Editing an antibody against a RusA family endodeoxyribonuclease

The starting design is an antibody Fv that sits across strands and loops of a RusA family crossover junction endodeoxyribonuclease from Phenylobacterium sp. Every structure and outcome here is computed, and nothing is measured.

Target: MIILPYPPSVNRNLRTVGGRPILSAPYRAWRTEAEAAIKAQGAQPIAGRYDLTIWATAPDKRRRDLDNLIKPISDALVRAGVVVDDSLMRALSIRWTEKIQPGGRVVLKVEESA

Starting design: VH: EVQLVESGGGLVQPGGSLRLSCAASGFSFIYSFIHWVRQAPGKGLEWVGWILPIYDDTDYADSVKGRFTISADTSKNTAYLQMNSLRAEDTAVYYCARLNNYLDYWGQGTLVTVSS VL: DIQMTQSPSSLSASVGDRVTITCRASQDIETLLAWYQQKPGKAPKLLIYSASRLQSGVPSRFSGSGSGTDFTLTISSLQPEDFATYYCQQDDNFVFTFGQGTKVEIK

Here is the predicted structure of the unmutated complex.
């Protein structure tokens, strides 16, 4: 299992500067923290196809779209070397937990596909 | 080598209190769910609760909510189970286990006997 | 909470027999299921994870199958060391539920 901080909840992880899309400062900070957390947890790399399960604990009661979590999490897994590329994802399952926790979190189960 | 060692079991009277310890080594304690699972004599496994030390977050089975508290000391890589208002039905071997996708490493267990 | 129902509660078998144990979840748990073996006086040991995957060091006579609500543990040829109690377990939403156990005894 891999435990990450809750990704930024804004509608976009990108913004436009001088007509070019760039990553927002909150997203860059989260991505750096997420990569460091994965490495600190000693996650074993998977070379082939993989299955991803996500449990999300919301930081508060505000309305949030669950599918907005997929891209930041998948990016962090690739960048940290847990998986080679997100095109190797065979299956994805994502759900809210019943808890709300200040700051929130996500818990991942990353497993080699059968 | 991943290790989990429970301690602190013993004989206690109904209504009494007891604290169990789970000393962990060989893995990232702060990022791991540590579970407590118990087994009454001759009975099956019953989940008691877990702690996630990085967030000091816990959850409990309904049968123990309000009486049992799980805590962690990250400087000692140790989880604790504080058991209050003990009842005869709490008599069991208490295991701690690491969650790594599944409960892959278990301690040896420590016996708690609640009897007059 | 998700209820896990094992069948049978106990069985008697001989060395060399094929043994099948079933586990039913009260709702769809995909493949989020594990099987554990427990011998008297010992901690449980993980056998099968993700419904069908063999844990390292577990003999190939053990196999798991199923998804959704219905799961099976099979021992293809029972050995003397396989006389034990077997538990299924689910971990959806981190509220863990075990089956009641299946005791496999020598006939």
């Amino acid at each position: 299992m891999i435990i990450l901080p809750y990704p930024p909840s804004v509608n976009r992880n990108l913004r436009t500067v001088g007509g070019r899309p760039i990553l927002s400062a909150p997203y860059r900070a989260w991505r750096t923290e997420a990569e460091a957390a994965i490495k600190a947890q000693g996650a074993q790399p998977i070379a082939g196809r993989y299955d991803l399960t996500i449990w999300a604990t919301a930081p508060d009661k505000r309305r949030r779209d669950l599918d907005n979590l997929i891209k930041p999490i998948s990016d962090a897994l690739v960048r940290a070397g847990v998986v080679v590329d997100d095109s190797l994802m065979r299956a994805l399952s994502i759900r809210w937990t019943e808890k709300i926790q200040p700051g929130g979190r996500v818990v991942l189960k990353v497993e080699e596909s059968a | 080598e991943v290790q989990l060692v429970e301690s602190g079991g013993g004989l206690v009277q109904p209504g009494g209190s007891l604290r169990l310890s789970c000393a962990a080594s060989g893995f990232s304690f702060i990022y791991s769910f540590i579970h407590w699972v118990r087994q009454a004599p001759g009975k099956g496994l019953e989940w008691v609760g877990w702690i996630l030390p990085i967030y000091d977050d816990t959850d409990y089975a309904d049968s123990v909510k309000g009486r049992f508290t799980i805590s962690a000391d990250t400087s000692k890589n140790t989880a604790y189970l504080q058991m209050n208002s003990l009842r005869a039905e709490d008599t069991a071997v208490y295991y701690c286990a690491r969650l790594n996708n599944y409960l892959d490493y278990w301690g040896q267990g420590t016996l708690v006997t609640v009897s007059s | 909470d998700i209820q896990m129902t094992q069948s049978p509660s106990s069985l008697s078998a001989s060395v060399g027999d094929r043994v099948t144990i079933t586990c039913r979840a009260s709702q769809d748990i995909e493949t989020l299921l594990a099987w554990y073996q427990q011998k008297p006086g010992k901690a449980p040991k993980l056998l099968i994870y993700s419904a069908s995957r063999l844990q390292s060091g577990v003999p190939s006579r053990f196999s798991g199958s199923g998804s959704g609500t219905d799961f099976t543990l099979t021992i293809s040829s029972l050995q003397p060391e396989d006389f034990a109690t077997y538990y299924c377990q689910q971990d959806d939403n981190f509220v863990f539920t075990f089956g009641q156990g299946t005791k496999v005894e020598i006939k």

Antibody residues are marked heavy or light and numbered sequentially along each chain. The heavy chain covers target Met1, Ile3 and Val107 and pairs with target Lys99 and Arg105. The light chain rests on target Trp55 and offers acidic side chains to target Arg95 and Lys109. Each mutant is made from the working design, the best so far, and compared with it.

Q: I need a binder at least as good as the working design. Does heavy Asp57Trp/Leu99Val clear that bar?

A: No, it is predicted to fall far short. Heavy Asp57 forms salt bridges with target Lys99 and Arg105, and heavy Leu99 rests against target Met1. The mutant cannot be placed reliably. Tryptophan removes the charge and valine shortens the reach, so either could be responsible.

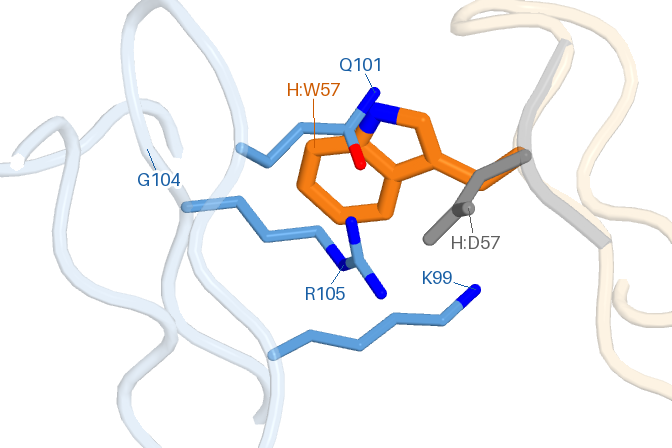
Heavy Asp57Trp is overlaid on the earlier pose, with the old side chain gray, the new one orange, and target Lys99, Gln101 and Arg105 blue. Throughout, dashed lines are the polar contacts of just the one model drawn; the text goes by what most predictions agree on, which may be fewer bonds.

Q: Does binding survive heavy Tyr31Ala/Asp59Gln intact?

A: No, predicted binding weakens sharply. Heavy Tyr31 lies against target Ala40 and Gln41 in a helix, while heavy Asp59 only grazes target Lys99. No dependable complex emerges. Losing the broad ring seems the likelier cause, though the edits are not separated.

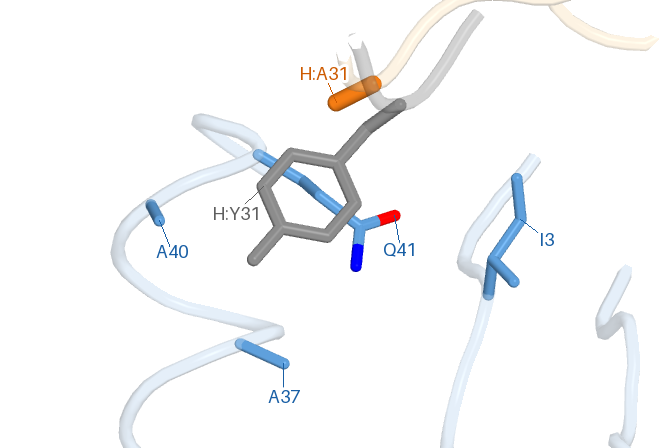
Heavy Tyr31Ala is overlaid on the earlier pose beside target Ala40 and Gln41.

Q: Which tag fits heavy Leu52Phe/light Arg53Lys: better, worse or tie?

A: Worse, by a wide predicted margin. Heavy Leu52 fits against target Ile3 and Arg105. Light Arg53 hydrogen bonds to the backbone of target Glu112 and touches target Ser113. The mutant's placement is uncertain; phenylalanine may crowd its site, or lysine may miss arginine's bonding geometry despite keeping the charge.

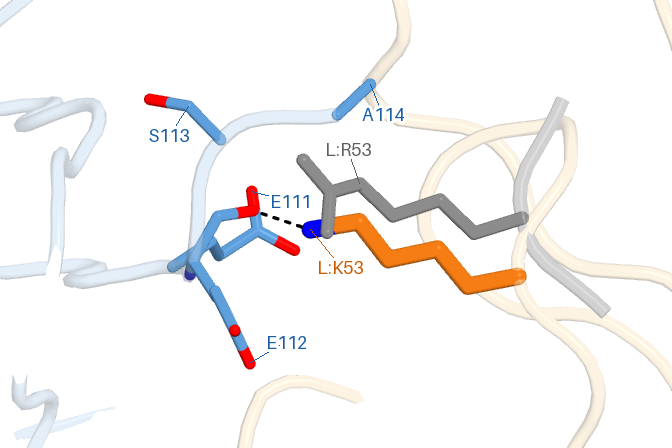
Light Arg53Lys is shown with target Glu111, Glu112 and Ser113.

Q: Is heavy Tyr55Ile/light Arg53Asn an upgrade or a downgrade?

A: A large predicted downgrade. Heavy Tyr55 covers target Ile3 and Arg105, and light Arg53 reaches the target Glu112 backbone. Without a trustworthy model of the mutant, we can only infer that isoleucine replaces a flat ring poorly or that asparagine is too short.

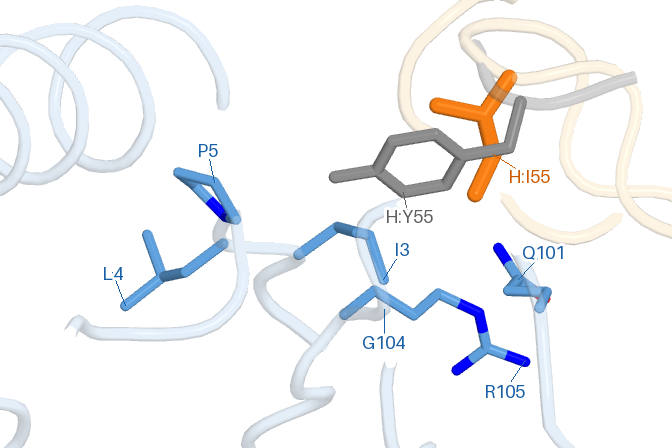
Heavy Tyr55Ile is shown with target Ile3, Pro5 and Arg105.

Q: Suppose heavy Phe33Met/light Tyr49Trp is introduced. What happens to binding?

A: It is expected to weaken greatly. Heavy Phe33 sits on hydrophobic target Ile3 and Val107, while light Tyr49, in the framework, brushes target Glu111. The mutant finds no convincing fit. Flexible methionine may cover the patch less well, or tryptophan may be too bulky.

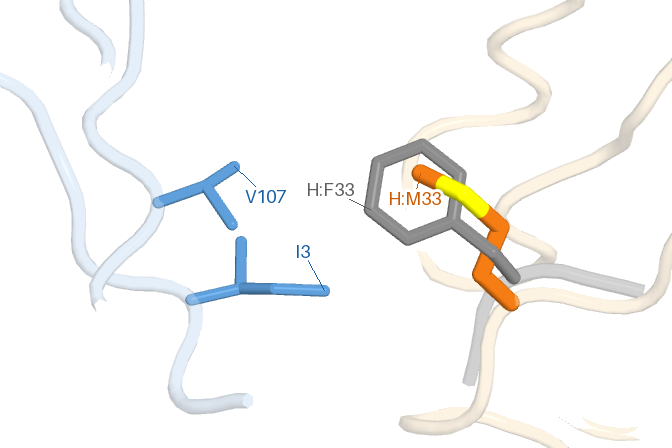
Heavy Phe33Met is overlaid on the earlier pose beside target Ile3 and Val107.

Q: Does heavy Asp57Asn/light Ser50Asp at least match the working design?

A: No, it falls far short in the prediction, with no reliable placement. Asparagine keeps the size of heavy Asp57 but cannot form its salt bridges with target Lys99 and Arg105. Light Ser50 hydrogen bonds to target Glu111, which aspartate could repel. Both changes of charge look unfavorable.

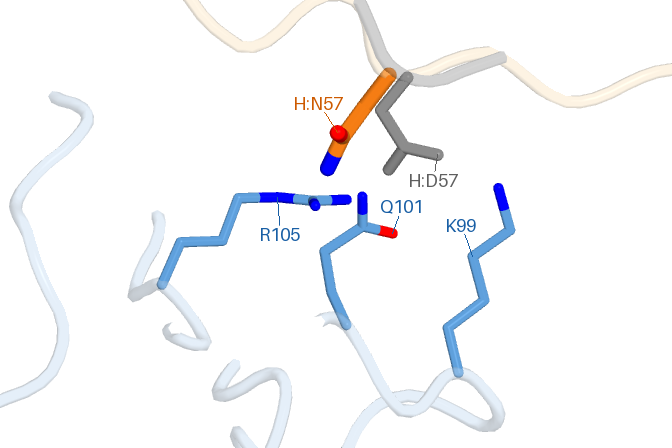
Heavy Asp57Asn is overlaid on the earlier pose beside target Lys99 and Arg105.

Q: Does binding survive heavy Ile30Arg intact?

A: Yes, predicted binding is about the same. Neither side chain keeps steady contact with the target, which probably explains why so large a chemical change is tolerated. The edit is not carried forward.

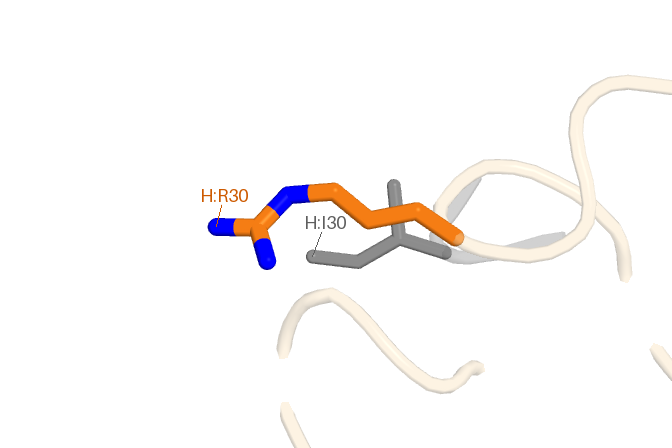
Heavy Ile30Arg is shown with no target residue near enough to draw.

Q: Is heavy Tyr55Gly/Asp59Gly better, worse or a tie?

A: Worse, as modelled. Heavy Gly55 gives up the ring's packing against target Ile3 and Arg105 and merely skims target Gln101. Heavy Gly59 loses a faint touch on target Lys99. Lost packing is a plausible cause, and two glycines may also loosen the loop.

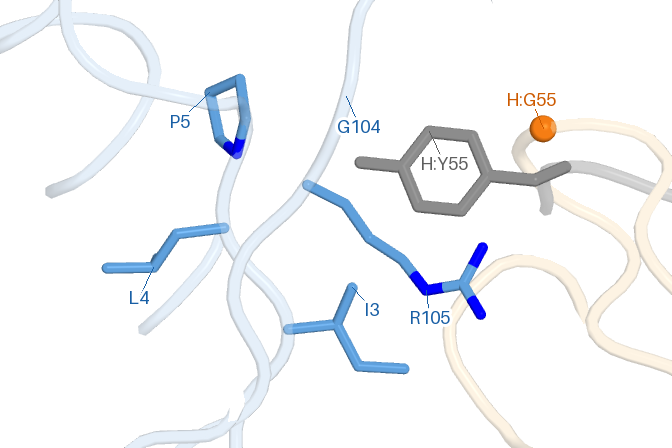
Heavy Tyr55Gly is shown with target Ile3, Pro5 and Arg105.

Q: Is heavy Tyr31Met an upgrade or a downgrade?

A: A steep predicted downgrade. The ring that meets target Ala40 and Gln41 is gone, and the mutant has no well-defined position on the target. This lone edit suggests that a flexible hydrophobic chain cannot stand in for tyrosine here.

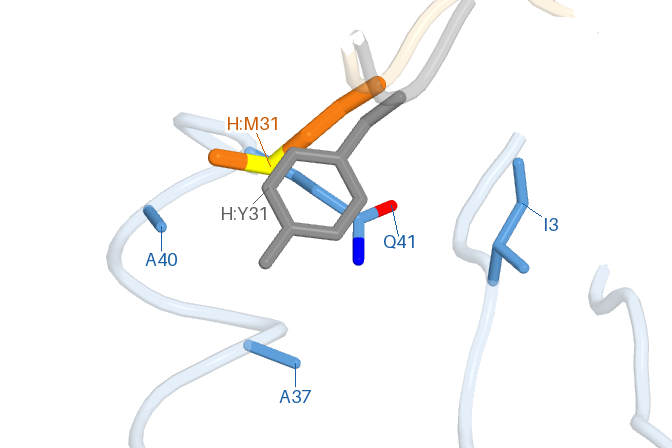
Heavy Tyr31Met is overlaid on the earlier pose beside target Ala40 and Gln41.

Q: Suppose light Asn93Ser/Val95Arg is introduced. What happens to binding?

A: It is predicted to improve. Light Ser93 drops asparagine's glancing contacts with target Trp55, Thr97 and Glu98. Light Arg95 just reaches target Glu98, where valine has no steady partner. Charge attraction may help, but such faint contacts do not settle the cause. Both edits enter the working design.

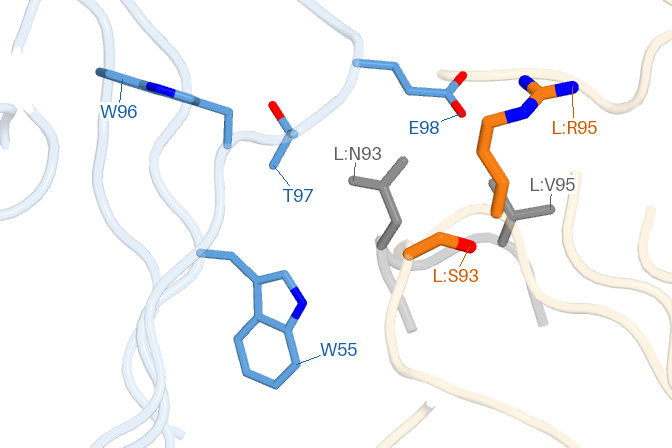
Light Asn93Ser/Val95Arg is shown with target Trp55, Thr97 and Glu98.

Q: Does heavy Tyr31Leu clear the bar set by the new working design?

A: No, it is predicted to fall far below it. The mutant cannot be positioned with confidence. Leucine fares like methionine and the alanine-containing pair, suggesting that the target helix around Gln41 favors tyrosine's flat ring, its hydroxyl, or both.

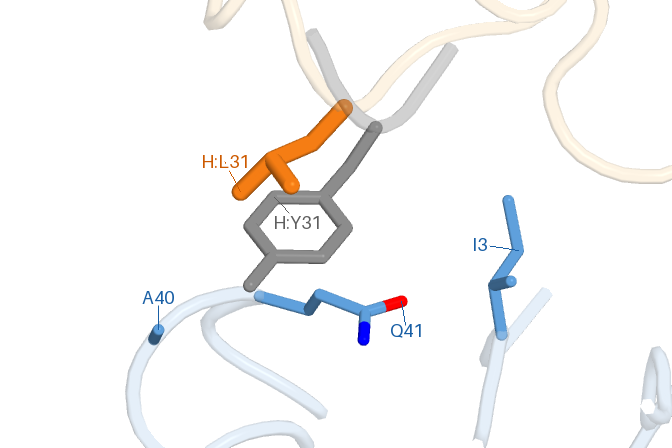
Heavy Tyr31Leu is overlaid on the earlier pose beside target Ala40 and Gln41.

Q: Does binding survive light Asp92Tyr intact?

A: Yes, and it is predicted to improve. The backbone hydrogen bond to target Trp55 remains, while the salt bridge with target Arg95 becomes ring packing. Arginine's flat end can suit an aromatic partner, and light Glu30 still supplies a countercharge. That apparently outweighs lost contacts between heavy Tyr102 and target Lys109, and reduced contact between light Leu32 and target Trp55. The edit is kept.

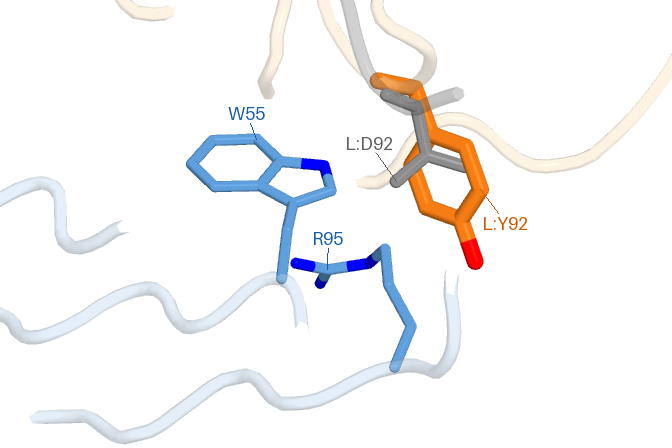
Light Asp92Tyr is shown with target Trp55 and Arg95.

Q: Which tag fits heavy Asp57Lys/light Tyr92Trp: better, worse or tie?

A: Far worse in the prediction, with no credible arrangement of the complex. Heavy Lys57 would put a positive charge beside target Lys99 and Arg105, likely turning attraction into repulsion. Light Trp92 may also fit target Arg95 less well than tyrosine, but its share is unknown.

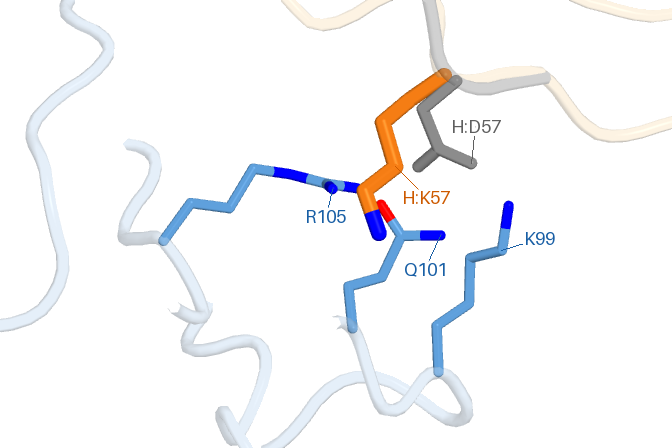
Heavy Asp57Lys is overlaid on the earlier pose beside target Lys99 and Arg105.

Q: Is heavy Asn100Asp/light Leu32Glu an upgrade or a downgrade?

A: Neither; the prediction is a sideways move. Heavy Asp100 keeps the hydrogen bond to the target Met1 backbone and adds packing there. Light Glu32 turns marginal contacts into packing against target Trp55 and a salt bridge with target Lys109, and other contacts form at target Lys109 and Glu111. However, heavy Phe33, Leu99 and Asn101 lose contacts with target Met1, perhaps cancelling the gains. Neither edit is kept.

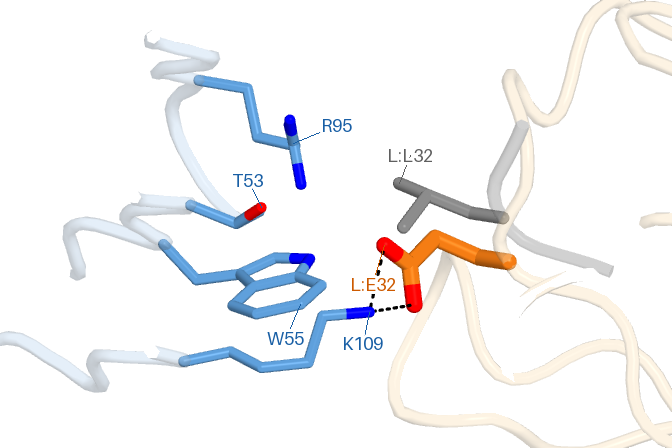
Light Leu32Glu is shown with target Trp55 and Lys109.

Q: Suppose heavy Tyr55Phe/light Glu30His is introduced. What happens to binding?

A: It is expected to weaken. Heavy Phe55 still lies against target Arg105 and adds target Ile3. Light His30, however, gives up glutamate's hydrogen bond to target Ser93 and salt bridge with target Arg95, scarcely reaching either. That makes the light edit the likelier cause.

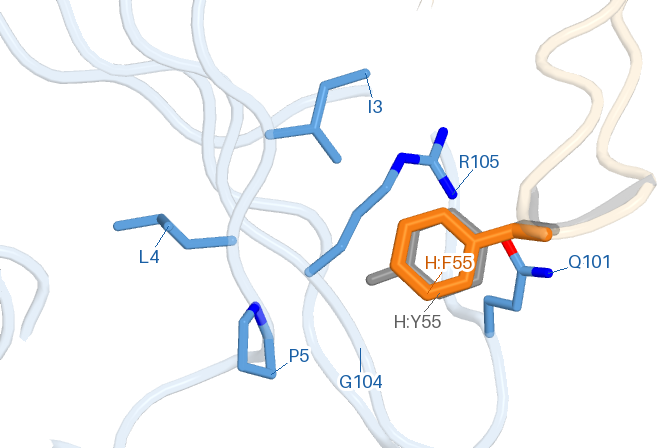
Heavy Tyr55Phe is shown with target Ile3 and Arg105.

Q: Does heavy Ser32Thr/light Asp91Gly at least match the working design?

A: Yes, and it is predicted to surpass it. Heavy position 32 has no steady target contact either way. Light Gly91 surrenders a salt bridge with target Lys109 and only brushes target Trp55. Meanwhile light Ser50 gains a hydrogen bond to target Lys109, light Leu32 settles against target Trp55, and heavy Asp59 meets target Lys99, although heavy Phe33 and Asn101 lose contacts. The loops may seat more comfortably, but neither edit can take sole credit. Both are kept.

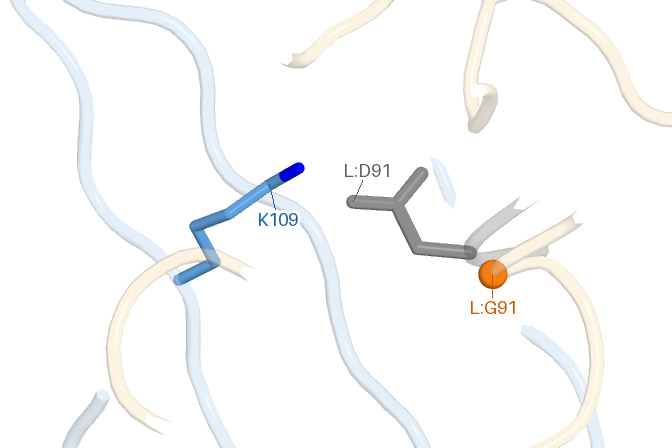
Light Asp91Gly is shown with target Lys109.

Q: Does binding survive light Ser50Leu intact?

A: No, modelled binding weakens severely. The serine hydrogen bonds to target Lys109 and Glu111, whereas leucine only grazes the latter. New hydrogen bonds from heavy Asn101 to target Lys109 and from the light Gly91 backbone to target Trp55 do not compensate. Together with the aspartate-containing pair, this suggests a site for a small, neutral, polar residue.

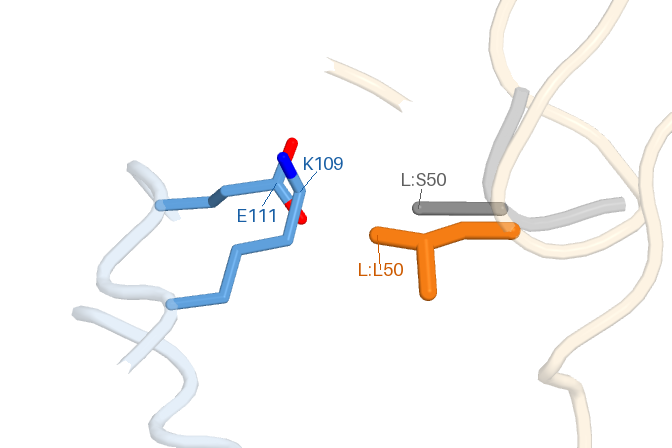
Light Ser50Leu is shown with target Lys109 and Glu111.

Q: Is heavy Asn100Asp/light Ser93Thr better, worse or a tie?

A: Much worse, as predicted. Light Ser93 by now hydrogen bonds to target Glu98, and threonine loses that bond. Heavy position 100 only skims target Met1 either way. The antibody shifts, with heavy Trp50 and Asp59 losing their packing against target Lys99, and heavy Leu52 against target Arg105. Threonine's extra methyl may interfere, but heavy Asn100Asp is not cleared by its earlier tie in a different setting.

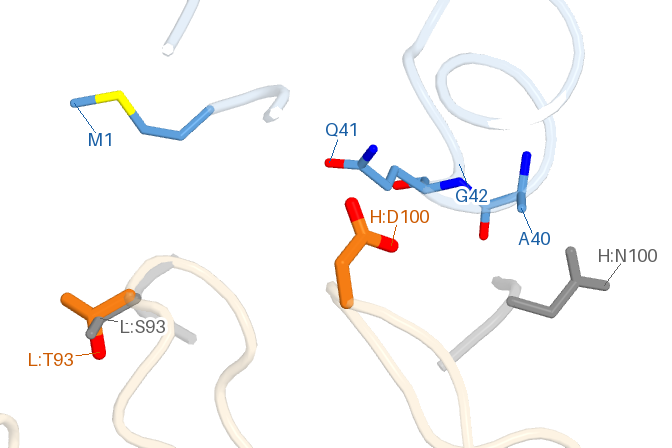
Heavy Asn100Asp/light Ser93Thr is shown with target Met1, Ala40 and Gln41, with the old binder laid onto the new pose.

The best design overall carries heavy Ser32Thr and light Asp91Gly/Asp92Tyr/Asn93Ser/Val95Arg. It is predicted to be far better than the start, and its interface is modelled with confidence.

Final design: VH: EVQLVESGGGLVQPGGSLRLSCAASGFSFIYTFIHWVRQAPGKGLEWVGWILPIYDDTDYADSVKGRFTISADTSKNTAYLQMNSLRAEDTAVYYCARLNNYLDYWGQGTLVTVSS VL: DIQMTQSPSSLSASVGDRVTITCRASQDIETLLAWYQQKPGKAPKLLIYSASRLQSGVPSRFSGSGSGTDFTLTISSLQPEDFATYYCQQGYSFRFTFGQGTKVEIK

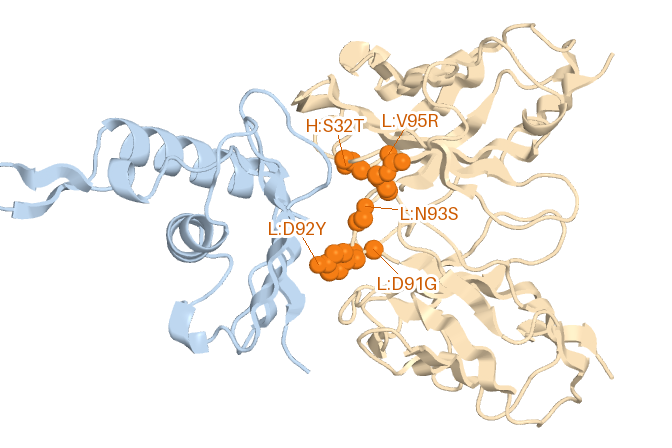
The final complex shows the target in pale blue and the binder in pale orange, with side chains that differ from the start as orange spheres.

On the heavy chain, the predictions favor keeping the original contacts: Tyr31 against target Gln41, hydrophobic Phe33 and Leu52 over target Ile3, a ring at position 55 against target Arg105, acidic Asp57 between target Lys99 and Arg105, and Leu99 on target Met1. Of these, only heavy Tyr31 is tested alone.

On the light chain, they favor small, polar Ser50 at target Lys109 and Glu111, and Tyr92 against target Arg95, both supported by single edits. Paired edits point to acidic light Glu30 by target Arg95, long, basic light Arg53 by target Asp51 and Glu111, light Ser93 and Arg95 at target Glu98, and light Gly91 together with heavy Thr32. Light Phe94 covers target Met1, Trp55 and Val107 but is never varied.

The predictions argue against aliphatic replacements for heavy Tyr31 and leucine at light position 50, and less directly against removing the charge of heavy Asp57 or light Glu30. They do not favor every salt bridge, since those at light positions 91 and 92 are both given up as the design improves.